# Engineering an antibody Fv against a BC1872 family protein

The target is a BC1872 family protein from *Brevibacillus fortis*, possibly a single domain of it. Its site spans several strands and their neighboring loops and helices.

Target sequence: MTEKQIIETLATKGMEWELGRHAGELFWFEKGLLKTKEKDWNPLQNIADAWQVVEKIKEQTHFFVLSYAEDNEKYAWQADFDDVSVQKIGTGMTVQEAICNAALKVVTLTKR

Starting Fv: VH: EVQLQQSGAELVKPGASVKLSCTSSGFTSKIAVMQWVKQRPEEGLEWIGRINTATGRIKYDPKFQGKATITVDTSSNTAYLQLNSLTSEDTALYYCTRGPPSDPDIMAYWGQGTLVTVSA VL: DIQMTQSPASLSASVGETVTITCRASGNIDDELSWFQQKQGKSPQLLVYSASNLADGVPSRFSGSGSGTQYSLKINSLQPEDFGTYYCQHYITIPATFGGGTKLEIK

Predicted starting complex, target first:
């Protein structure tokens, strides 16, 4: 998946946001309420945006852990979303990447 | 070189327990998902369960709940599979597997297998 | 639990032929599917993960495809060393079940 595809998947399937136009620009909307400009939301690079994803997914998975191990810089961060029948683990060089990679695995479950 | 080295073959009596080991070497990350797989003679593969070594959380196939116990010793990079109340149905090869750091959930690396034979 | 139905159970083919092995999942597994090869007396080896990604060192004559509940492993230009048993596995939910296997015999 491309970075753009990851962001769009997390916005739509993760946050349950819909894309729409307002004043000639693209925005993310939650149940008709304006949230943020489409171009300004990036959980792969912005920790606050990544944390919005964590908070939303925690509504459906009851265990979340971030772990850090210095022994591999490229995959130093681990995010684990866990529940009874689910354990999805993402890794990355940054905590945002780990969160997003784990979240992608979880949000593909919500429409199943 | 990346390796998963499993303990040697076991010959055991019905009703006994056995504890199998799987030691990792050559991996660049101690954070891993270790998984166990059963294969009876001339049969297919059965998933037993997995452990996240960073959190200690374990998942089992319900069929193995109570039969199998998965543990890990992170200081020695060793995962364990204990099998309880052995019967002839437990005679099998037991494999350990591990994912790469980039995707811990896949079974990229496999041990050589440990044969457990349950014989009266 | 998601069940994996693998077909055919056995297959005979000649060197140089192209063969296709299929797996059907009882529910959507969203490309979280691996293919393994097990040669007689050896451990299974990962061929494909995420439905279509070749594992390191796997020859390009192997390819995975499919989506949703239907997945395939294709072997182009079959070689003598491709003899063995092939398994699919989903890993979308617990338990991460395997298909029943396909025994590939070389004529």
């Amino acid at each position: 998946m491309t970075e753009k595809q990851i962001i769009e998947t997390l916005a739509t399937k993760g946050m349950e946001w819909e894309l729409g136009r307002h004043a000639g620009e693209l925005f993310w909307f939650e149940k008709g309420l304006l949230k943020t400009k489409e171009k300004d939301w990036n959980p792969l690079q912005n920790i606050a945006d990544a944390w919005q994803v964590v908070e939303k997914i925690k509504e459906q998975t009851h265990f979340f852990v971030l772990s850090y191990a210095e022994d591999n810089e490229k995959y130093a961060w681990q995010a684990d979303f866990d529940d009874v029948s689910v354990q999805k683990i993402g890794t990355g060089m940054t905590v945002q990447e780990a969160i997003c990679n784990a979240a992608l695995k979880v949000v593909t479950l919500t429409k199943r | 070189e990346v390796q998963l080295q499993q303990s040697g073959a076991e010959l055991v009596k019905p009703g006994a327990s056995v504890k199998l080991s799987c030691t990792s070497s050559g991996f660049t990350s101690k954070i891993a998902v270790m998984q166990w797989v059963k294969q009876r003679p001339e049969e297919g593969l059965e998933w037993i369960g997995r452990i996240n070594t960073a959190t200690g959380r374990i998942k089992y196939d319900p069929k193995f709940q109570g039969k199998a116990t998965i543990t890990v010793d992170t200081s020695s990079n060793t995962a364990y599979l204990q099998l309880n109340s052995l019967t002839s149905e437990d005679t099998a090869l037991y494999y350990c597997t591990r994912g790469p750091p980039s995707d811990p959930d896949i079974m990229a690396y496999w041990g050589q297998g440990t044969l457990v034979t349950v014989s009266a | 639990d998601i069940q994996m139905t693998q077909s055919p159970a056995s297959l005979s083919a000649s060197v140089g032929e192209t063969v296709t092995i299929t797996c059907r999942a009882s529910g959507n597994i969203d490309d979280e599917l691996s293919w393994f090869q097990q040669k007689q007396g050896k451990s299974p080896q990962l061929l494909v993960y995420s439905a279509s990604n070749l594992a390191d060192g796997v020859p390009s004559r192997f390819s995975g495809s499919g989506s949703g509940t239907q997945y395939s492993l294709k072997i182009n230009s079959l070689q003598p060393e491709d003899f063995g048993t092939y398994y699919c596995q989903h890993y979308i939910t617990i338990p991460a079940t395997f298909g029943g296997g396909t025994k590939l015999e070389i004529k």

Binder residues are labeled HC (heavy chain) or LC (light chain), and unlabeled residues belong to the target. Numbering is sequential along each chain. All structures and binding effects here are computed and would need testing at the bench.

## HC S29→R/N52→Y

HC S29 only grazes D71 and N72, while HC N52 hydrogen-bonds to Q78 and D80 and rests against I89. With both replaced, predicted binding is essentially unchanged, and the starting design remains the incumbent, the best so far. The arginine bonds to Q78 and the Y75 backbone, perhaps offsetting the bonds lost with tyrosine.

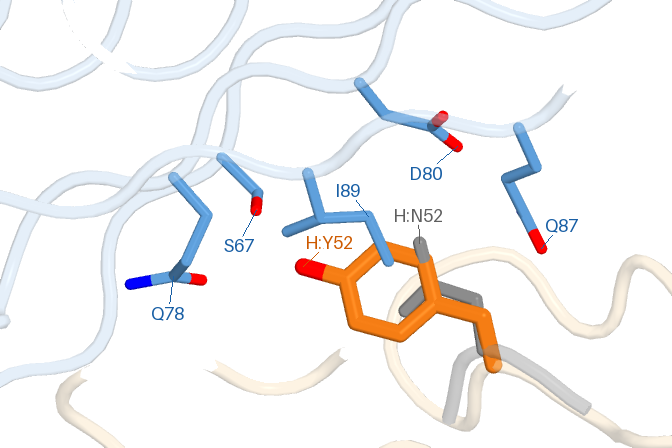
HC N52→Y near Q78, D80 and I89, with the old side chain gray, the new one orange and target residues blue. Here and below, any dashes link polar atoms that lie close in one sampled model; the discussion ignores those that don't recur across predictions.

## HC K59→D/P101→H

HC K59 forms a salt bridge with D82 and bonds to the D83 backbone, and HC P101 lies against Y75. This mutant is predicted to bind worse. Histidine retains Y75, but aspartate finds no lasting partner, so the lost charge pair is a likely cause.

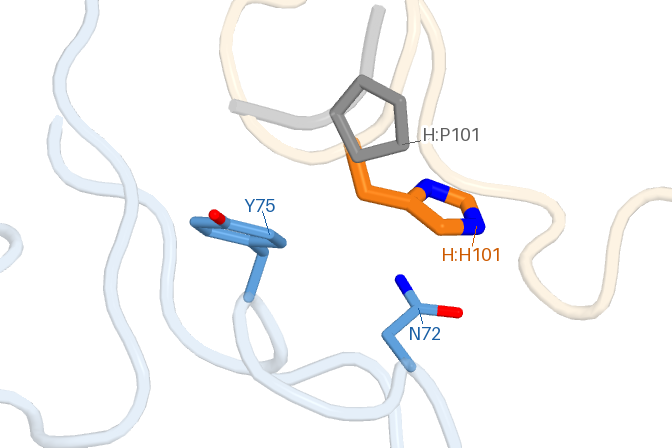
HC P101→H beside N72 and Y75.

## HC I31→F/P101→V

HC I31 contacts A69 and Q78, while HC P101 touches Y75 and bonds through its backbone to T91. The mutant ranks level with the incumbent and is not kept. The pose shifts: phenylalanine makes no steady contact, while valine reaches A69, E70 and D71, possibly compensating.

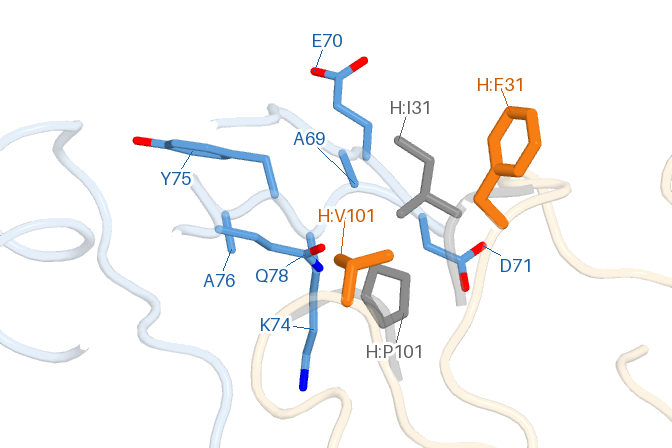
HC I31→F/P101→V near A69, Y75 and Q78, with the old binder overlaid on the new pose.

## HC I31→L/D105→Y

HC I31 meets A69 and Q78, and HC D105 pairs with the target's K105 and bonds to the I89 backbone. Predicted affinity falls. Leucine keeps only A69. Tyrosine lies along Q87, K88 and I89, but the salt bridges from HC D105 and HC D103 to K105 disappear, a loss the added packing may not repay.

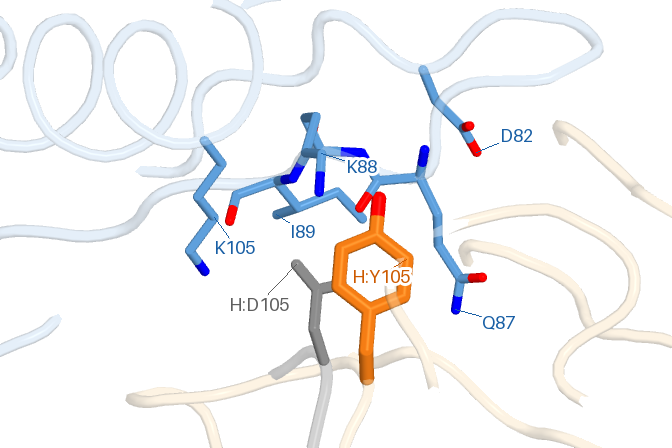
HC D105→Y beside Q87, K88, I89 and K105.

## HC S102→R and LC D30→E/I92→L

HC S102 touches Y75, LC D30 touches T108, and LC I92 meets L109 while its backbone bonds to K88. Predicted binding is about the same, so the incumbent stands. The replacements largely reproduce these contacts, although glutamate only brushes T108.

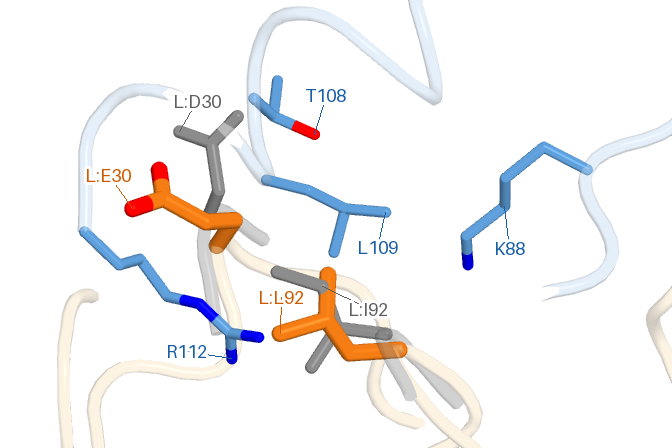
LC D30→E/I92→L near K88, T108 and L109.

## HC S29→T/N52→I

HC S29 sits at the fringe of the site, whereas HC N52 bonds to Q78 and D80. Predicted affinity holds steady, and neither change is retained. Threonine meets N72, and isoleucine lies against Q87 and I89. The asparagine's hydrogen bonds appear replaceable.

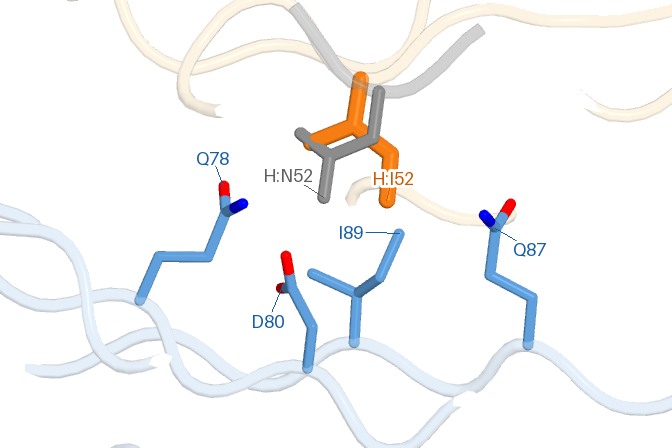
HC N52→I among Q78, D80, Q87 and I89.

## HC P101→M and LC I94→K

HC P101 contacts Y75 and T91, and LC I94 rests on S85, sharing a backbone hydrogen bond with it. The mutant is a poorer predicted binder. Methionine preserves the proline's contacts and lysine keeps the backbone bond, but the new positive charge sits near K88, suggesting repulsion.

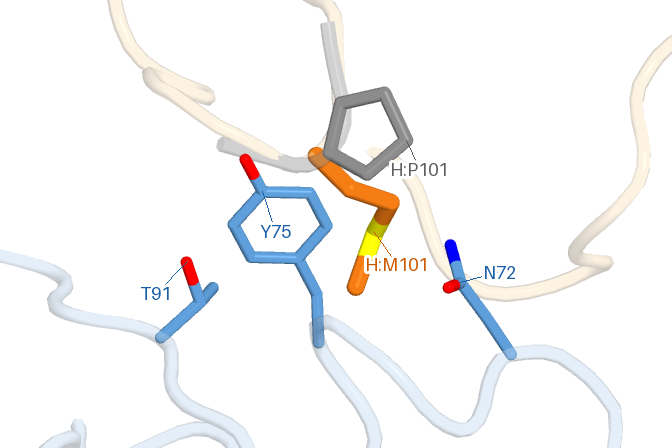
HC P101→M near N72, Y75 and T91.

## HC I31→N/R50→K

HC I31 lies against A69 and Q78, and HC R50 hydrogen-bonds to Q87. Predicted binding is improved, and this mutant becomes the incumbent. Lysine keeps the Q87 bond, asparagine only skims A69, and HC S29 gains a bond to N72. Other contacts vanish, including the HC D103 salt bridge, so the gain has no clear structural explanation.

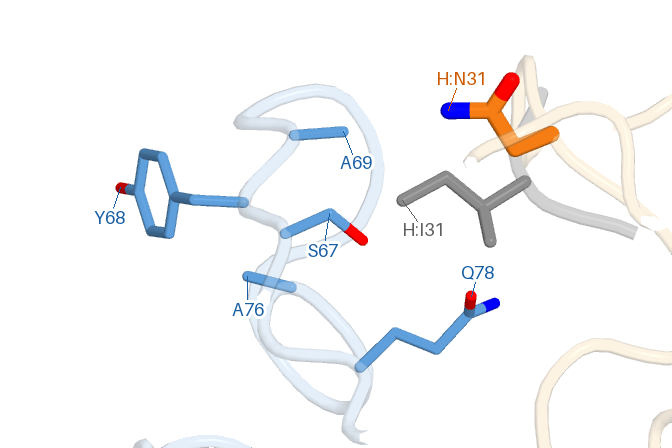
HC I31→N near S67, A69 and Q78.

## HC K59→P and LC Y91→Q

HC K59 engages D82 and D83, while LC Y91 now hardly reaches K88. The mutant ranks lower. The glutamine's backbone bonds to K88, but proline merely touches Q87, and HC K50 and HC N52 lose bonds to Q87 and Q78, respectively. Proline may disturb its loop as well as removing the salt bridge.

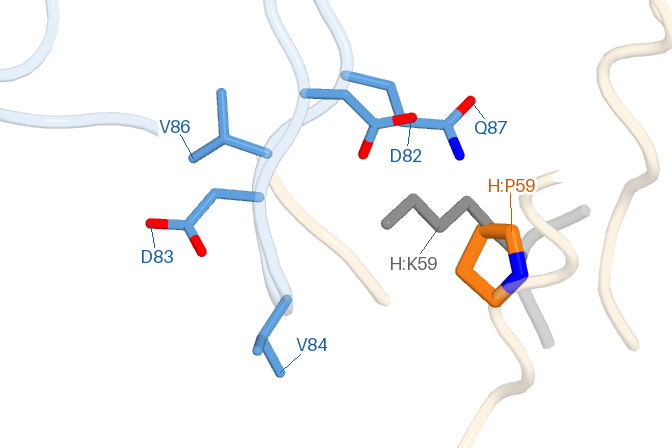
HC K59→P near D82, D83 and Q87.

## HC N52→T and LC I92→V

HC N52 contacts Q78, D80 and I89, and the LC I92 backbone bonds to K88. Predicted affinity rises, and both changes are carried forward. Threonine bonds to Q87, while valine preserves the link to K88. Elsewhere, HC R57 settles against D82, HC P104 against T91 and LC N28 against T110, suggesting that the compact side chains allow a closer fit.

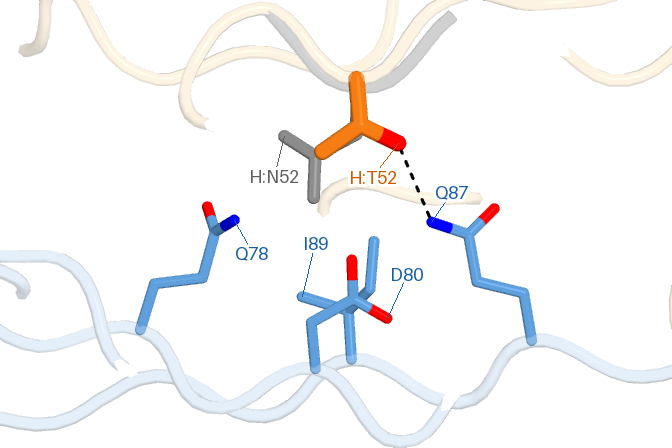
HC N52→T among Q78, D80, Q87 and I89.

## HC K50→Q/P101→W and LC V92→R

HC K50 bonds to Q87, HC P101 contacts Y75 and T91, and LC V92 bonds to K88. This mutant is predicted to bind far worse. Glutamine keeps Q87, tryptophan spreads over Y75, A76 and W77, and arginine reaches T108 and L109. However, the proline's backbone bond to T91 is lost, along with outlying contacts to D71, N72 and T110. The added bulk may pry the edges of the interface apart, though no single change can be blamed.

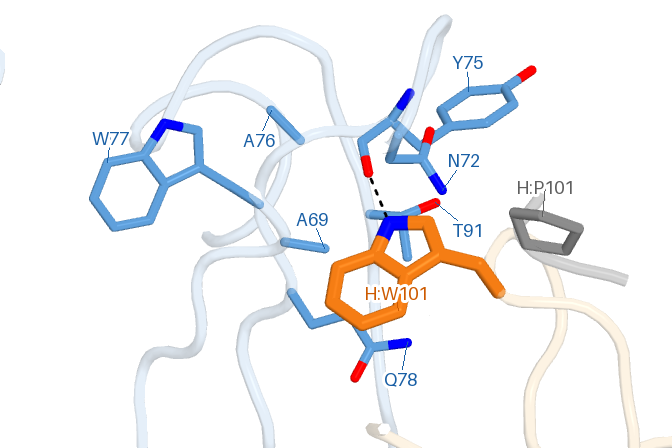
HC P101→W near Y75, A76, W77 and T91.

## HC N31→T and LC V92→P

HC N31 lightly touches S67, Y68, A69 and Q78, while LC V92 holds K88 through its backbone. Predicted binding is reduced. Threonine bonds to Q78, but the K88 bond disappears, and LC N28 and LC D30 release T110. Proline, which constrains the backbone and lacks an amide hydrogen, probably suits this position poorly.

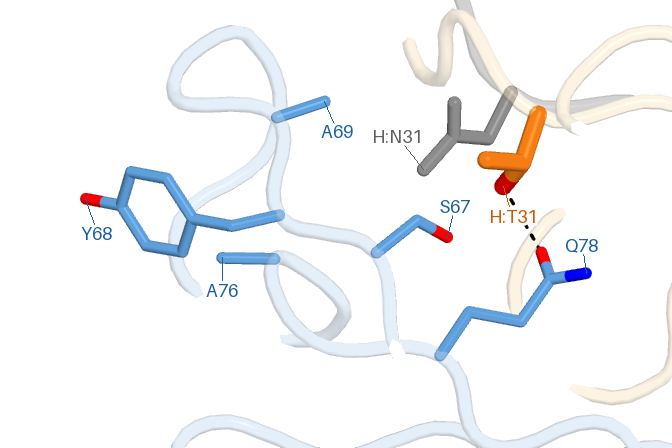
HC N31→T near S67, A69 and Q78.

## HC T52→D and LC N28→R

HC T52 bonds to Q87, and LC N28 rests on T110. The mutant ranks lower than the incumbent. Although arginine bonds to T110 and, through its backbone, R112, aspartate trades Q87 for Q78 and sits close to D80. Repulsion between these acids is a plausible cause.

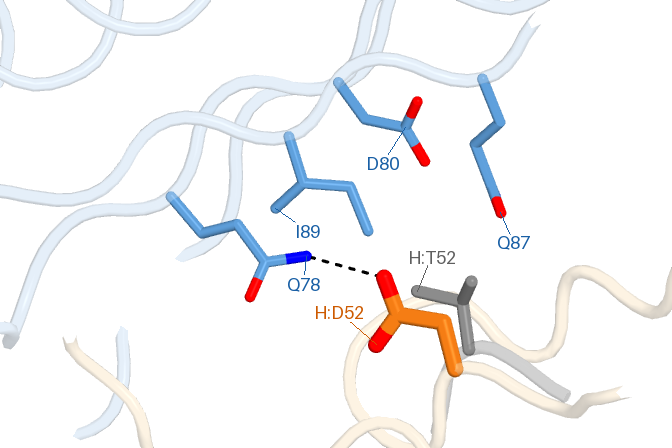
HC T52→D near Q78, D80 and Q87.

## HC K59→H/S102→W

HC K59 pairs with D82, and HC S102 contacts Y75 and T91. Predicted binding is effectively unchanged, leaving the incumbent in place. Tryptophan retains Y75, and histidine hydrogen-bonds to D82 and the V84 backbone. Unlike aspartate or proline, histidine still engages D82, which may explain why it is tolerated.

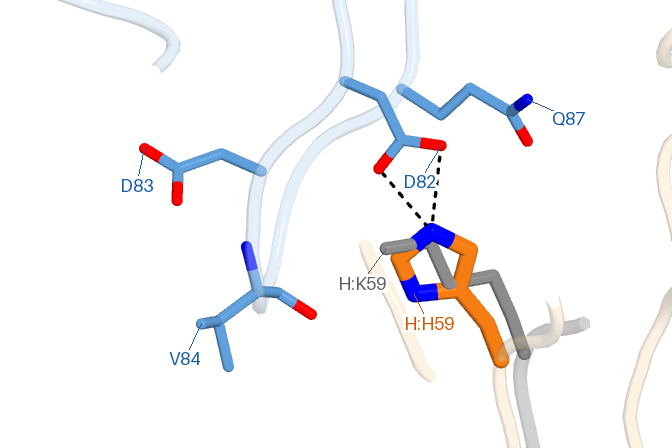
HC K59→H beside D82, D83 and V84.

## HC T28→S/K50→R and LC I94→Y

HC T28 bonds to N72, HC K50 to Q87, and the LC I94 backbone to S85. The mutant is a better predicted binder and replaces the incumbent. Serine lies against D71, the restored arginine keeps Q87, and tyrosine keeps the S85 backbone bond. HC N31 now fits against S67 and hydrogen-bonds to it, an indirect effect that may contribute but cannot be assigned to one change.

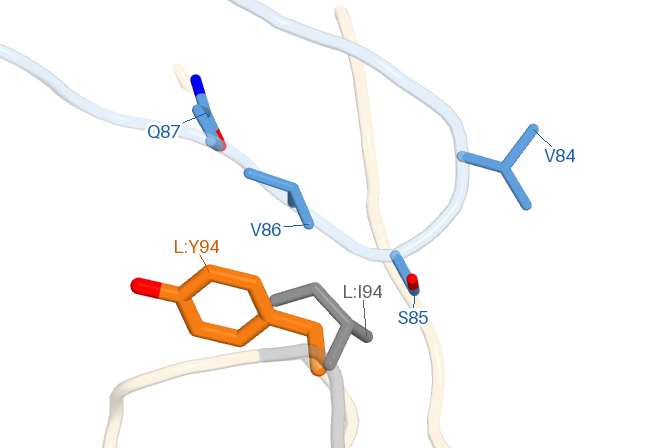
LC I94→Y beside V84, S85, V86 and Q87.

## The resulting design

This last mutant is the best overall and is predicted to bind far better than the starting Fv. It carries HC T28→S/I31→N/N52→T and LC I92→V/I94→Y.

Final Fv: VH: EVQLQQSGAELVKPGASVKLSCTSSGFSSKNAVMQWVKQRPEEGLEWIGRITTATGRIKYDPKFQGKATITVDTSSNTAYLQLNSLTSEDTALYYCTRGPPSDPDIMAYWGQGTLVTVSA VL: DIQMTQSPASLSASVGETVTITCRASGNIDDELSWFQQKQGKSPQLLVYSASNLADGVPSRFSGSGSGTQYSLKINSLQPEDFGTYYCQHYVTYPATFGGGTKLEIK

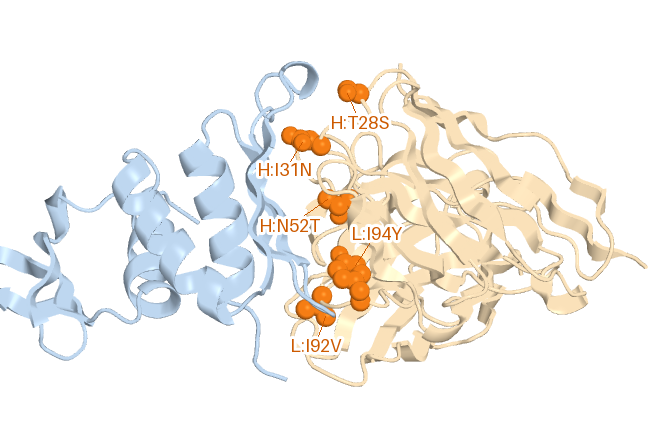
The final complex, with the target pale blue, the binder pale orange and side chains that differ from the start shown as orange spheres.

## What the target wants from a binder

The predictions favor complementary charges around the site. In the final model, HC R57 and HC K59 pair with D82, LC E32 with K88, and LC D30 with R112. Over the strands, compact polar side chains are favored: asparagine at HC 31 bonds to S67, and threonine at HC 52 joins HC R50 at Q87. HC P101 and HC S102 cover Y75, while HC P104 lies on I89 and T91.

LC 92 and LC 94 hold K88 and S85 through backbone bonds, with valine and tyrosine, respectively, in the best design. Because the changes come in groups, these individual preferences remain inferences.

The predictions argue against an acid at HC 52 near D80, a base at LC 94 near K88, proline at LC 92, and replacements at HC 59 that abandon D82. They also disfavor combined bulk at HC 101 and LC 92, and suggest caution in replacing HC D105 with an aromatic residue. Extra local contact does not reliably raise predicted affinity when bonds elsewhere are lost.